Designing a minibinder against a Streptomyces NAD-binding protein

This site poses a problem of mixed chemistry. Its helices and loops set leucine, valine and other hydrophobic side chains among glutamates and aspartates. A binder must cover the nonpolar surface while accommodating carboxylates that are costly to remove from water. The target is an NAD-binding protein from Streptomyces, possibly just one domain of it, and the binder has 91 residues.

Target sequence: MQSLAERRPESAVVIGAGYTGPEMAEAVTTRGIEVTQIEALPEILPTVDRELGALVRDELISQGVEVITGTQVSTITRASSDDVLHVRATGPDGRAFTRGTGLVLGPGVG

Starting binder: ESLDSFIKRALKSLNASPMSVNGRFYLFRSYVRIILKKYVKKKGKSKKKVLKTIKKLVKEPKNKKYLKRMVKKLRKKGEYEAVNFVKKFLN

Structure prediction before any mutation:
């Protein structure tokens, strides 16, 4: 909490939406930081049935989290001249895009 | 889908798949909020009756045992706000 207050990123990207990712996304968004949740699978929380996962996704969206599914992150790079992290990802149509952000979180444990 | 059927399905999903206790709490809280949105706000059911139905189904022996274990683990981790939330449904 205090480190987020000291370092105030305007945005964060959370990679992976197993159960830890959505928890982190909600926690970060309550601090007023813009959050994008990226998930490679078509729906978040792949361990629950798909309808329940979609309802939790809608709840995250209602809290202000941008949720992007079907999207595989390939690289995360940082320009040496600033603190901006560049997240490169590929959507379900095979097209790549890059998102700049101040913070990247990835749950290592599913 | 009926209120009872939805709650039963949601509670069953808490038992599915390996999860940390924090993840299971997140799902439980999320499901309560979703149930209230779906059946009180959108379908106009009484909030008091919806909460009573949730408590009834949570107190079924299988679900009650599971949620009591969740409370115990959350307390051991110092997650007292989460403990208080879950205990509202066990009392």
């Amino acid at each position: 909490m205090q480190s987020l207050a000291e370092r105030r990123p305007e945005s964060a990207v959370v990679i992976g939406a197993g159960y830890t990712g959505p928890e982190m996304a909600e926690a970060v968004t309550t601090r007023g930081i813009e959050v994008t949740q990226i998930e490679a699978l078509p729906e978040i929380l792949p361990t629950v049935d798909r309808e329940l996962g979609a309802l939790v996704r809608d709840e995250l969206i209602s809290q202000g989290v941008e949720v992007i599914t079907g999207t595989q992150v390939s690289t995360i790079t940082r320009a040496s001249s600033d603190d901006v992290l560049h997240v490169r990802a590929t959507g379900p149509d095979g097209r790549a895009f890059t998102r700049g952000t101040g913070l990247v979180l990835g749950p290592g444990v599913g | 889908e009926s209120l009872d059927s939805f709650i039963k399905r949601a509670l069953k999903s808490l038992n599915a798949s390996p999860m940390s206790v924090n993840g299971r709490f997140y799902l439980f809280r999320s499901y309560v909020r979703i149930i209230l949105k779906k059946y009180v706000k959108k379908k106009g059911k009484s909030k008091k009756k919806v909460l009573k139905t949730i408590k009834k189904l949570v107190k079924e022996p299988k679900n009650k045992k599971y949620l009591k274990r969740m409370v115990k683990k959350l307390r051991k981790k110092g997650e007292y706000e989460a403990v208080n939330f879950v205990k509202k449904f066990l009392n």

All structures and changes in binding described here are computed, not measured. Each variant is made from the best design so far, called the template, and compared with it. Substitutions always refer to the binder.

1. True or false: compared with the template, Y26H changes binding very little? Prediction: false; binding deteriorates. Tyr26, in the binder's second helix, lies against target Pro22, Glu23, Glu26 and Val56. Histidine keeps the Glu23 contact and hydrogen-bonds to Glu26, but leaves Pro22 and Val56, while binder Leu27 loses target Leu45. The smaller, more polar ring probably gives up more packing than its hydrogen bond repays. Tyrosine stays.

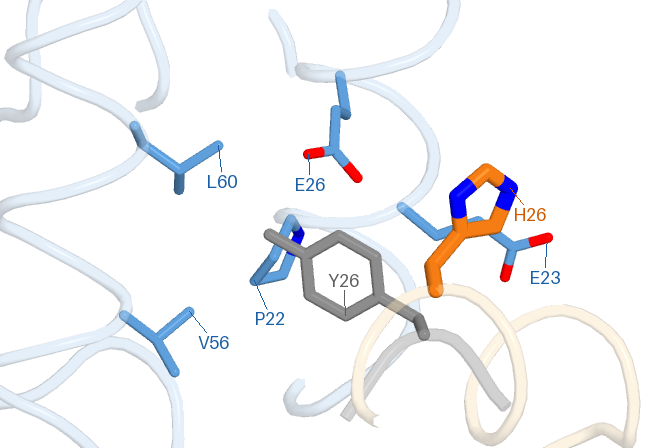
Y26H beside target Pro22, Glu23, Glu26 and Val56, with the old side chain gray, the new one orange and target residues blue. Throughout, dashed lines are the polar contacts of just the one model drawn; the text counts only contacts that most of the models share.

2. Is the binder with L27F weaker or stronger? Prediction: weaker. Leu27, also in the second helix, rests on target Leu45. Phenylalanine keeps that partner and reaches target Tyr19 and Val56 too. The added contacts do not explain the decline, and the template keeps leucine.

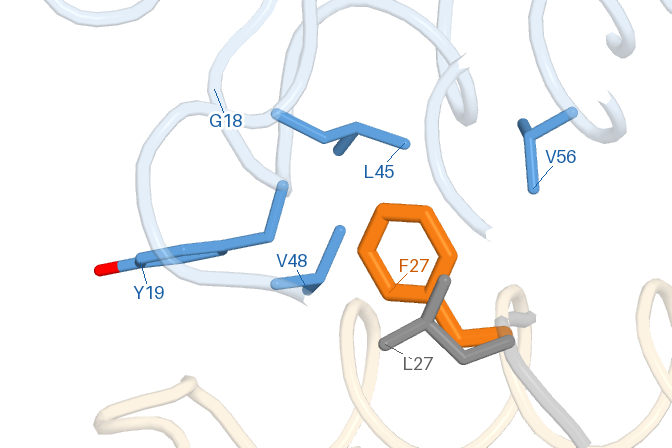
L27F with target Tyr19, Leu45 and Val56.

3. What verdict describes the binding consequence of R9V? Prediction: decline. Arg9, in the binder's first helix, forms salt bridges with target Asp49 and Glu51. Valine is short and uncharged, and the variant cannot be placed reliably on the target. The charge pairing plausibly helps anchor this helix, and arginine is retained.

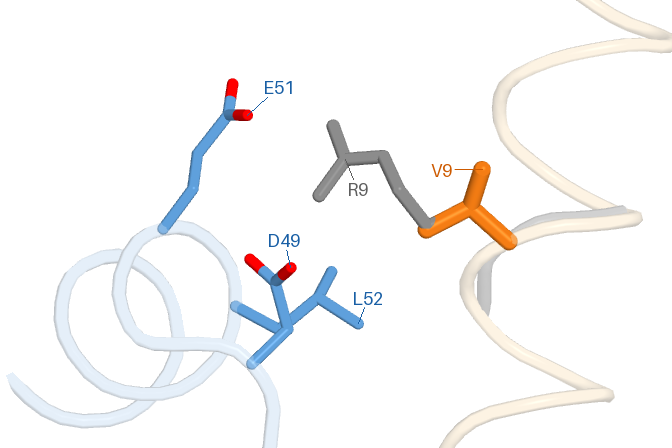
R9V near target Asp49, Glu51 and Leu52.

4. Can you tell whether Y26Q compromises binding? Prediction: yes, binding is compromised. Glutamine only grazes target Tyr19, Glu23 and Glu26, abandoning the tyrosine's packing on Pro22 and Val56. Binder Leu27 again loses target Leu45. As with histidine, a polar replacement seems a poor substitute for a broad hydrophobic face, so it is dropped.

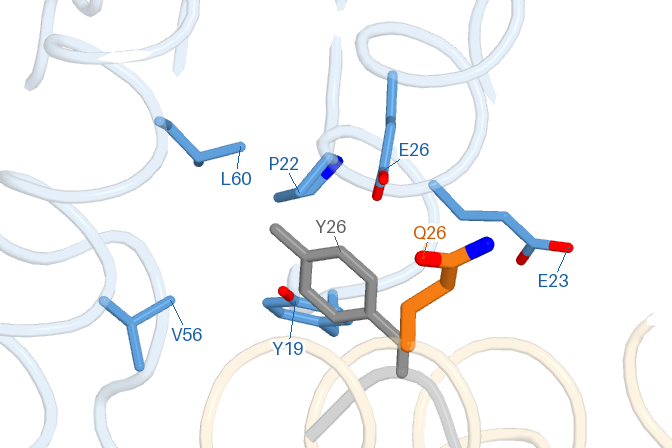
Y26Q among target Tyr19, Pro22, Glu23, Glu26 and Val56.

5. Does R29K hurt binding? Prediction: no, binding is essentially unchanged. Arg29, in the binder's second helix, forms a salt bridge with target Glu26. Lysine hardly reaches that residue, although binder Ile34 gains contact with target Glu59. Keeping a positive charge nearby may be enough. With no clear gain, the template keeps arginine.

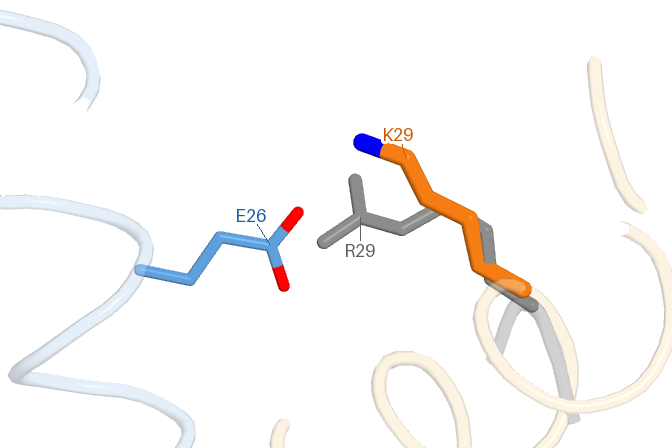
R29K beside target Glu26.

6. True or false: Y26K+Y31R makes little difference to binding? Prediction: false; binding deteriorates sharply. In the template, Tyr26 covers the target's Pro22 and Val56 patch, and Tyr31, further along the same helix, contacts target Leu52. The variant has no dependable docked position. Putting charges against nonpolar surface is a likely cause, though the substitutions cannot be judged separately. Both are discarded.

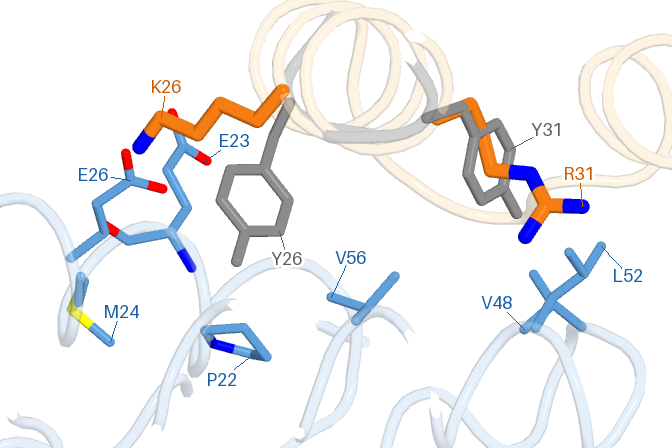
Y26K+Y31R laid onto the earlier design's pose, with target Pro22, Glu26, Leu52 and Val56.

7. Does K37F make the binder weaker or stronger? Prediction: weaker. Lys37, in the binder's second helix, pairs with target Glu59. Phenylalanine cannot form that salt bridge and finds no consistent partner on the target. It apparently trades a charge interaction for nothing, so lysine remains.

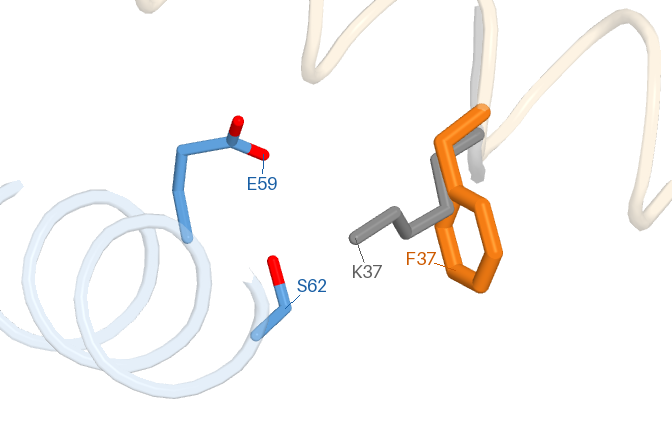
K37F near target Glu59 and Ser62.

8. What does S13V do to binding? Prediction: decline. Ser13, in the binder's first helix, just brushes target Val48 and Leu52, whereas valine packs against both. That looks like a good chemical match, and the contacts leave the result unexplained. Serine is kept.

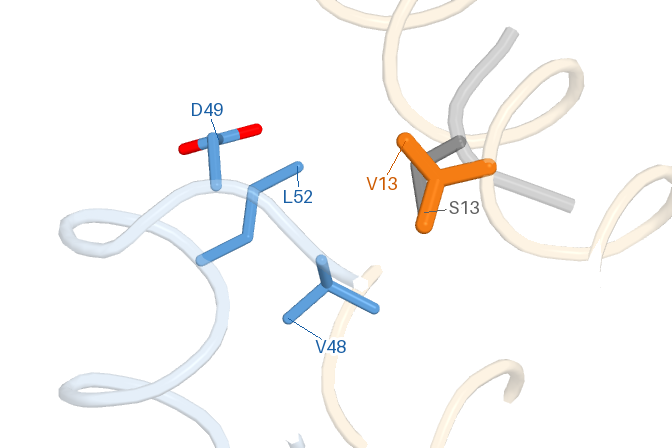
S13V with target Val48, Asp49 and Leu52.

9. Can you tell whether Y26F compromises binding? Prediction: it doesn't; it strengthens it. Phenylalanine preserves the tyrosine's contacts with target Pro22, Glu23, Glu26 and Val56, and adds Leu60. Removing the hydroxyl probably lets the ring settle into the hydrophobic patch without burying a polar group, which also fits the histidine and glutamine results. This variant becomes the template.

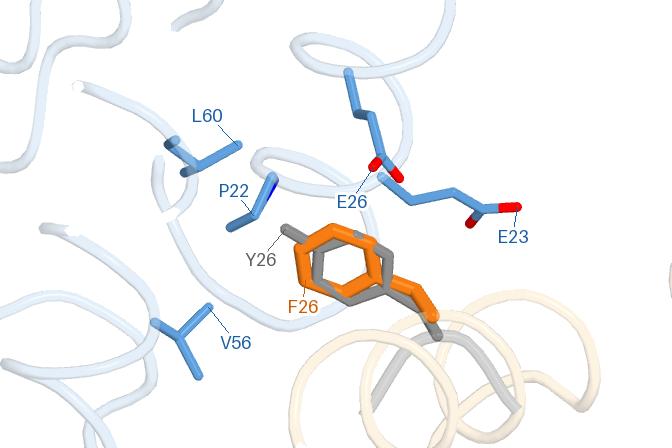
Y26F among target Pro22, Glu23, Glu26, Val56 and Leu60.

10. Does M19L hurt binding? Prediction: no, binding is about the same. Met19, in the loop between the binder's first and second helices, lies against target Tyr19. Leucine does likewise, and binder Pro18 picks up target Thr47. Either nonpolar side chain seems adequate against that ring. Methionine stays in the template.

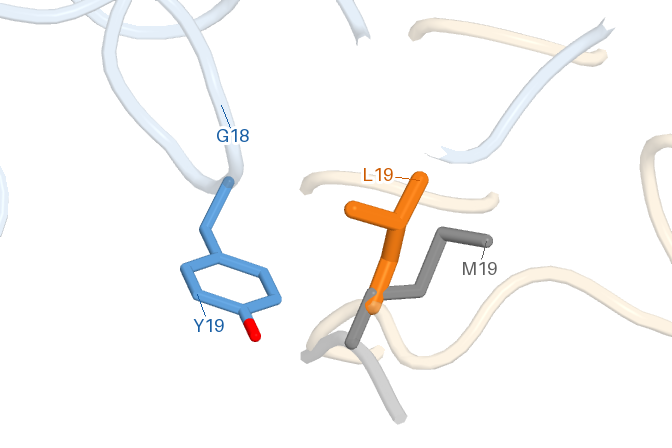
M19L beside target Gly18 and Tyr19.

11. True or false: I34Q leaves binding much as it is? Prediction: false; binding improves. Ile34, in the binder's second helix, contacts target Leu55, Val56 and Glu59. Glutamine gives up Val56, keeps the others, adds Asp58 and hydrogen-bonds to Glu59. An amide on a nonpolar stem plausibly suits this border between hydrophobic and acidic surface.

The wider interface also shifts. Binder Pro18 meets target Tyr19, and binder Ser20 and the Gly23 backbone hydrogen-bond to target Glu23. Binder Phe26 leaves Glu23, and the salt bridges from binder Arg33 to target Glu26 and binder Lys37 to target Glu59 disappear. The gain may therefore not be purely local. I34Q is carried forward.

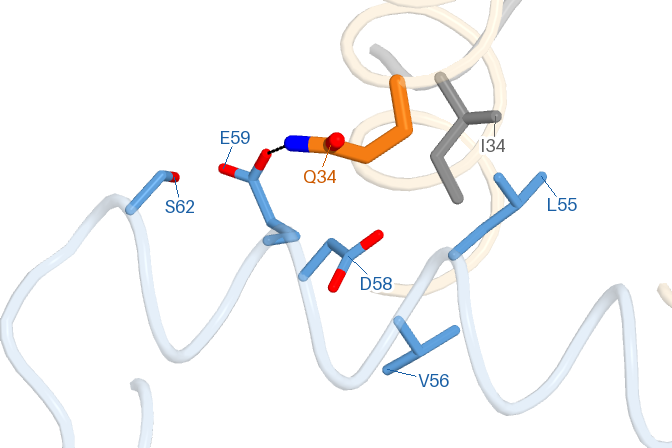
I34Q with target Leu55, Val56, Asp58 and Glu59.

12. Is the binder with S13K+R29G weaker or stronger? Prediction: much weaker. Lysine replaces a small serine at the edge of target Val48 and Leu52, while glycine removes the arginine that pairs with target Glu26. No reliable complex emerges. Crowding, the lost charge or glycine's tendency to loosen helices could each contribute. Neither substitution is kept.

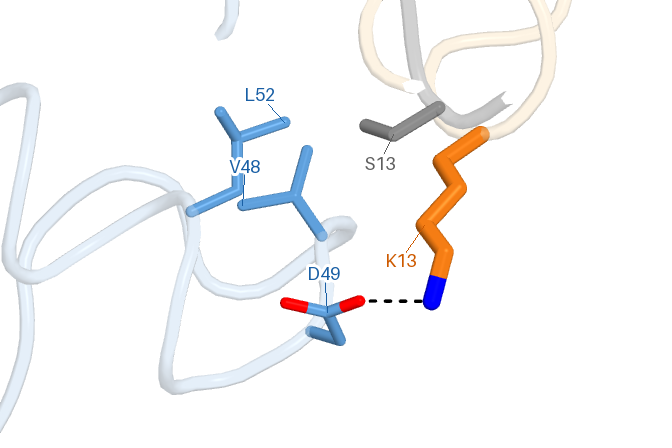
S13K near target Val48, Asp49 and Leu52.

13. What verdict sums up the effect of R9N+P18V on binding? Prediction: decline, and a steep one. The template's Arg9 pairs with target Asp49 and Glu51, and its loop residue Pro18 rests on target Tyr19. The variant's placement is uncertain. Losing the charge echoes R9V, but replacing a rigid proline may also unsettle the loop. The template stands.

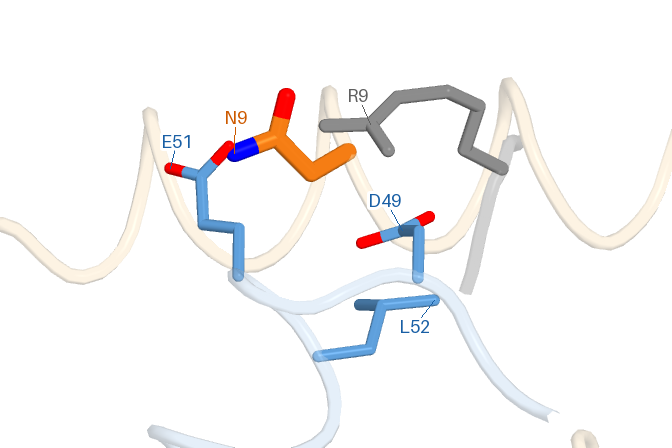
R9N laid onto the earlier design's pose, with target Asp49, Glu51 and Leu52.

14. Can you tell whether R9I+M19F compromises binding? Prediction: yes, severely. Binder Ile9 merely grazes target Leu52, without the arginine's salt bridges to Asp49 and Glu51. Binder Phe19 extends the methionine's contact with target Tyr19 to Leu45 and Val48, and binder Glu1 no longer sits near the like-charged target Glu51. These apparent benefits do not rescue the pair, which is rejected. Given R9V, the missing arginine is the likelier cause, though M19F is untested alone.

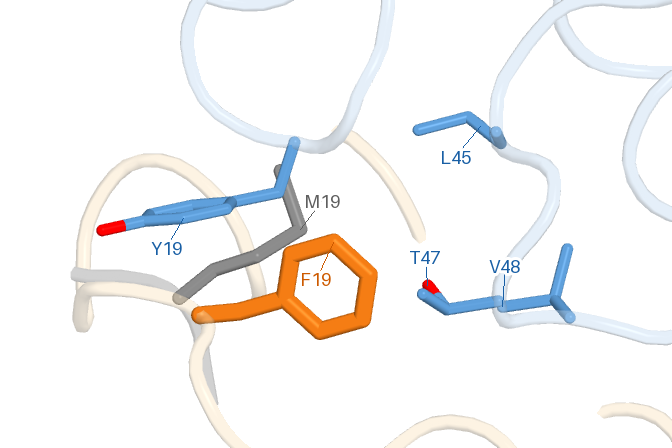
M19F among target Tyr19, Leu45, Thr47 and Val48.

15. Does N22M+Y31K hurt binding? Prediction: yes, it hurts it greatly. In the template's second helix, Asn22 only skims target Glu23, whereas Tyr31 now spreads over target Leu52, Leu55 and Val56. The variant has no trustworthy docked arrangement. Replacing that ring with a charge is the more obvious suspect, but methionine's part is unknown. Both are set aside.

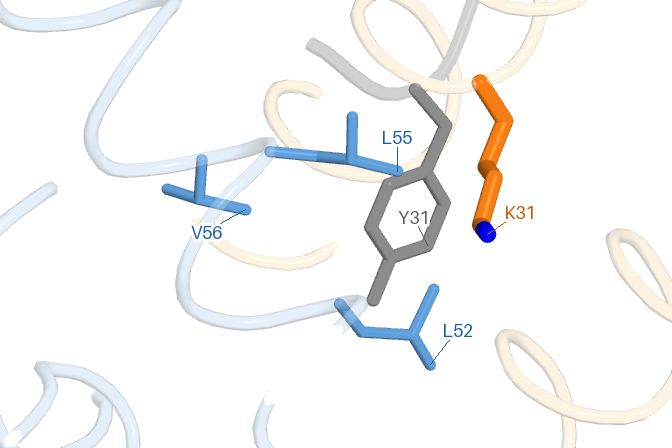
Y31K with target Leu52, Leu55 and Val56.

16. True or false: G23H+F26K barely alters binding? Prediction: false; binding deteriorates greatly. Binder Gly23 hydrogen-bonds through its backbone to target Glu23, and binder Phe26 lies on target Pro22, Glu26, Val56 and Leu60. The variant cannot be positioned with confidence. Histidine may obstruct the close backbone approach, and lysine probably suits the hydrophobic patch poorly. The template is unchanged.

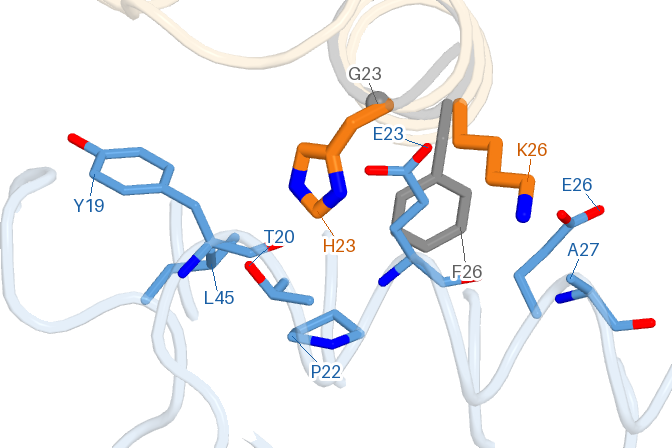
G23H+F26K laid onto the earlier design's pose, with target Tyr19, Pro22, Glu23 and Glu26.

17. Does F6L+S17T make the binder weaker or stronger? Prediction: stronger. Phe6, in the binder's first helix, contacts target Leu52 and Leu55, while leucine contacts Glu51 and Leu55. In the binder's loop, Ser17 has no steady partner by this stage, and threonine lightly touches target Tyr19, Thr47 and Val48. A smaller helix residue and a slightly larger loop residue may fit more snugly, but neither can be credited alone. Both enter the template.

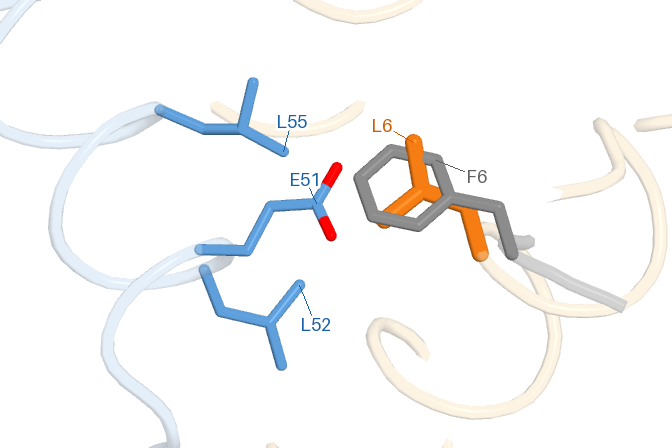
F6L beside target Glu51, Leu52 and Leu55.

18. What is the binding consequence of F26Y? Prediction: decline. Tyrosine keeps the phenylalanine's contacts with target Pro22, Glu26 and Val56, but exchanges Leu60 for Glu23. Binder Leu6 also loses target Leu55, and binder Ser20 loses its hydrogen bond to target Glu23. This reversal of variant 9 supports the inference that the hydroxyl hinders the ring's seating. Phenylalanine remains.

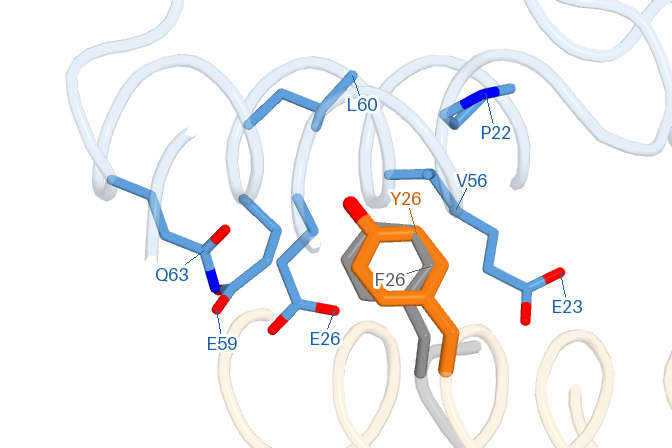
F26Y among target Pro22, Glu23, Glu26, Val56 and Leu60.

19. Can you tell whether P18E+F26E compromises binding? Prediction: yes, badly. The substitutions remove the proline resting on target Tyr19 and the ring covering target Pro22, Val56 and Leu60, and no credible pose results. Lost packing and repulsion from the acidic surface are both plausible, with neither substitution isolated. The pair is not adopted.

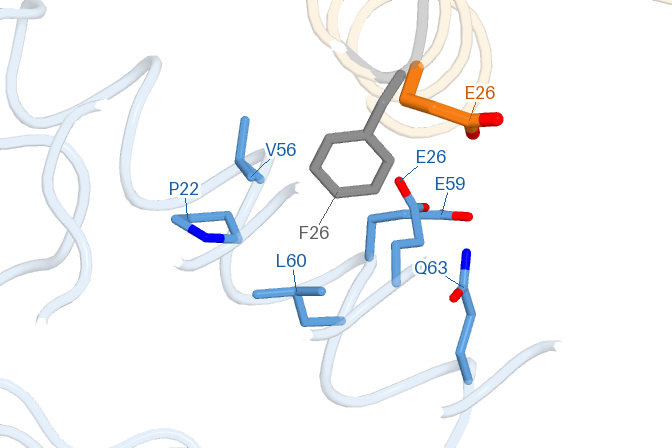
F26E near target Pro22, Glu26, Val56, Glu59 and Leu60.

The best design overall is variant 17, which carries F6L+S17T+Y26F+I34Q. It is predicted to bind far better than the starting binder, and its interface is modelled with confidence.

Final binder: ESLDSLIKRALKSLNATPMSVNGRFFLFRSYVRQILKKYVKKKGKSKKKVLKTIKKLVKEPKNKKYLKRMVKKLRKKGEYEAVNFVKKFLN

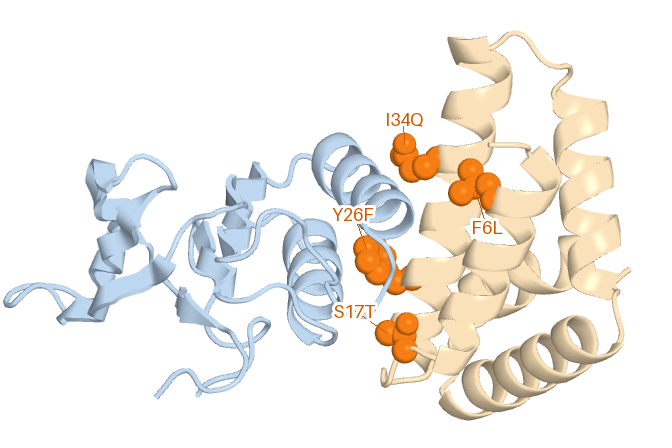
The whole final complex, with the target pale blue, the binder pale orange and the side chains that differ from the start as orange spheres.

The predictions favor a hydrophobic center edged with polar and positive groups. The clearest preference is at binder position 26, where phenylalanine covers target Pro22, Val56 and Leu60 and outperforms tyrosine, which in turn beats histidine and glutamine. Binder Tyr31 covers target Leu52, Leu55 and Val56, although its importance is inferred only from paired substitutions. Binder Leu27 contacts target Val56, and binder Leu6, favored together with Thr17, contacts target Leu55.

Around this center, the models favor arginine at binder position 9 for target Asp49 and Glu51, and glutamine at position 34 for the border at target Glu59. Binder Arg29, Arg33 and Lys38 pair with target Glu26, Glu59 and Glu51 respectively, and lysine is tolerated at 29. Binder Pro18 and Met19 lie on target Tyr19, with leucine acceptable at 19, while binder Ser20 and the Gly23 backbone hydrogen-bond to target Glu23.

The predictions argue against removing Arg9, placing charges at binder positions 26 or 31, and putting phenylalanine at 37. They also discourage adding hydrophobic bulk just to gain contacts, since L27F and S13V both touch more of the target yet are predicted to bind less well.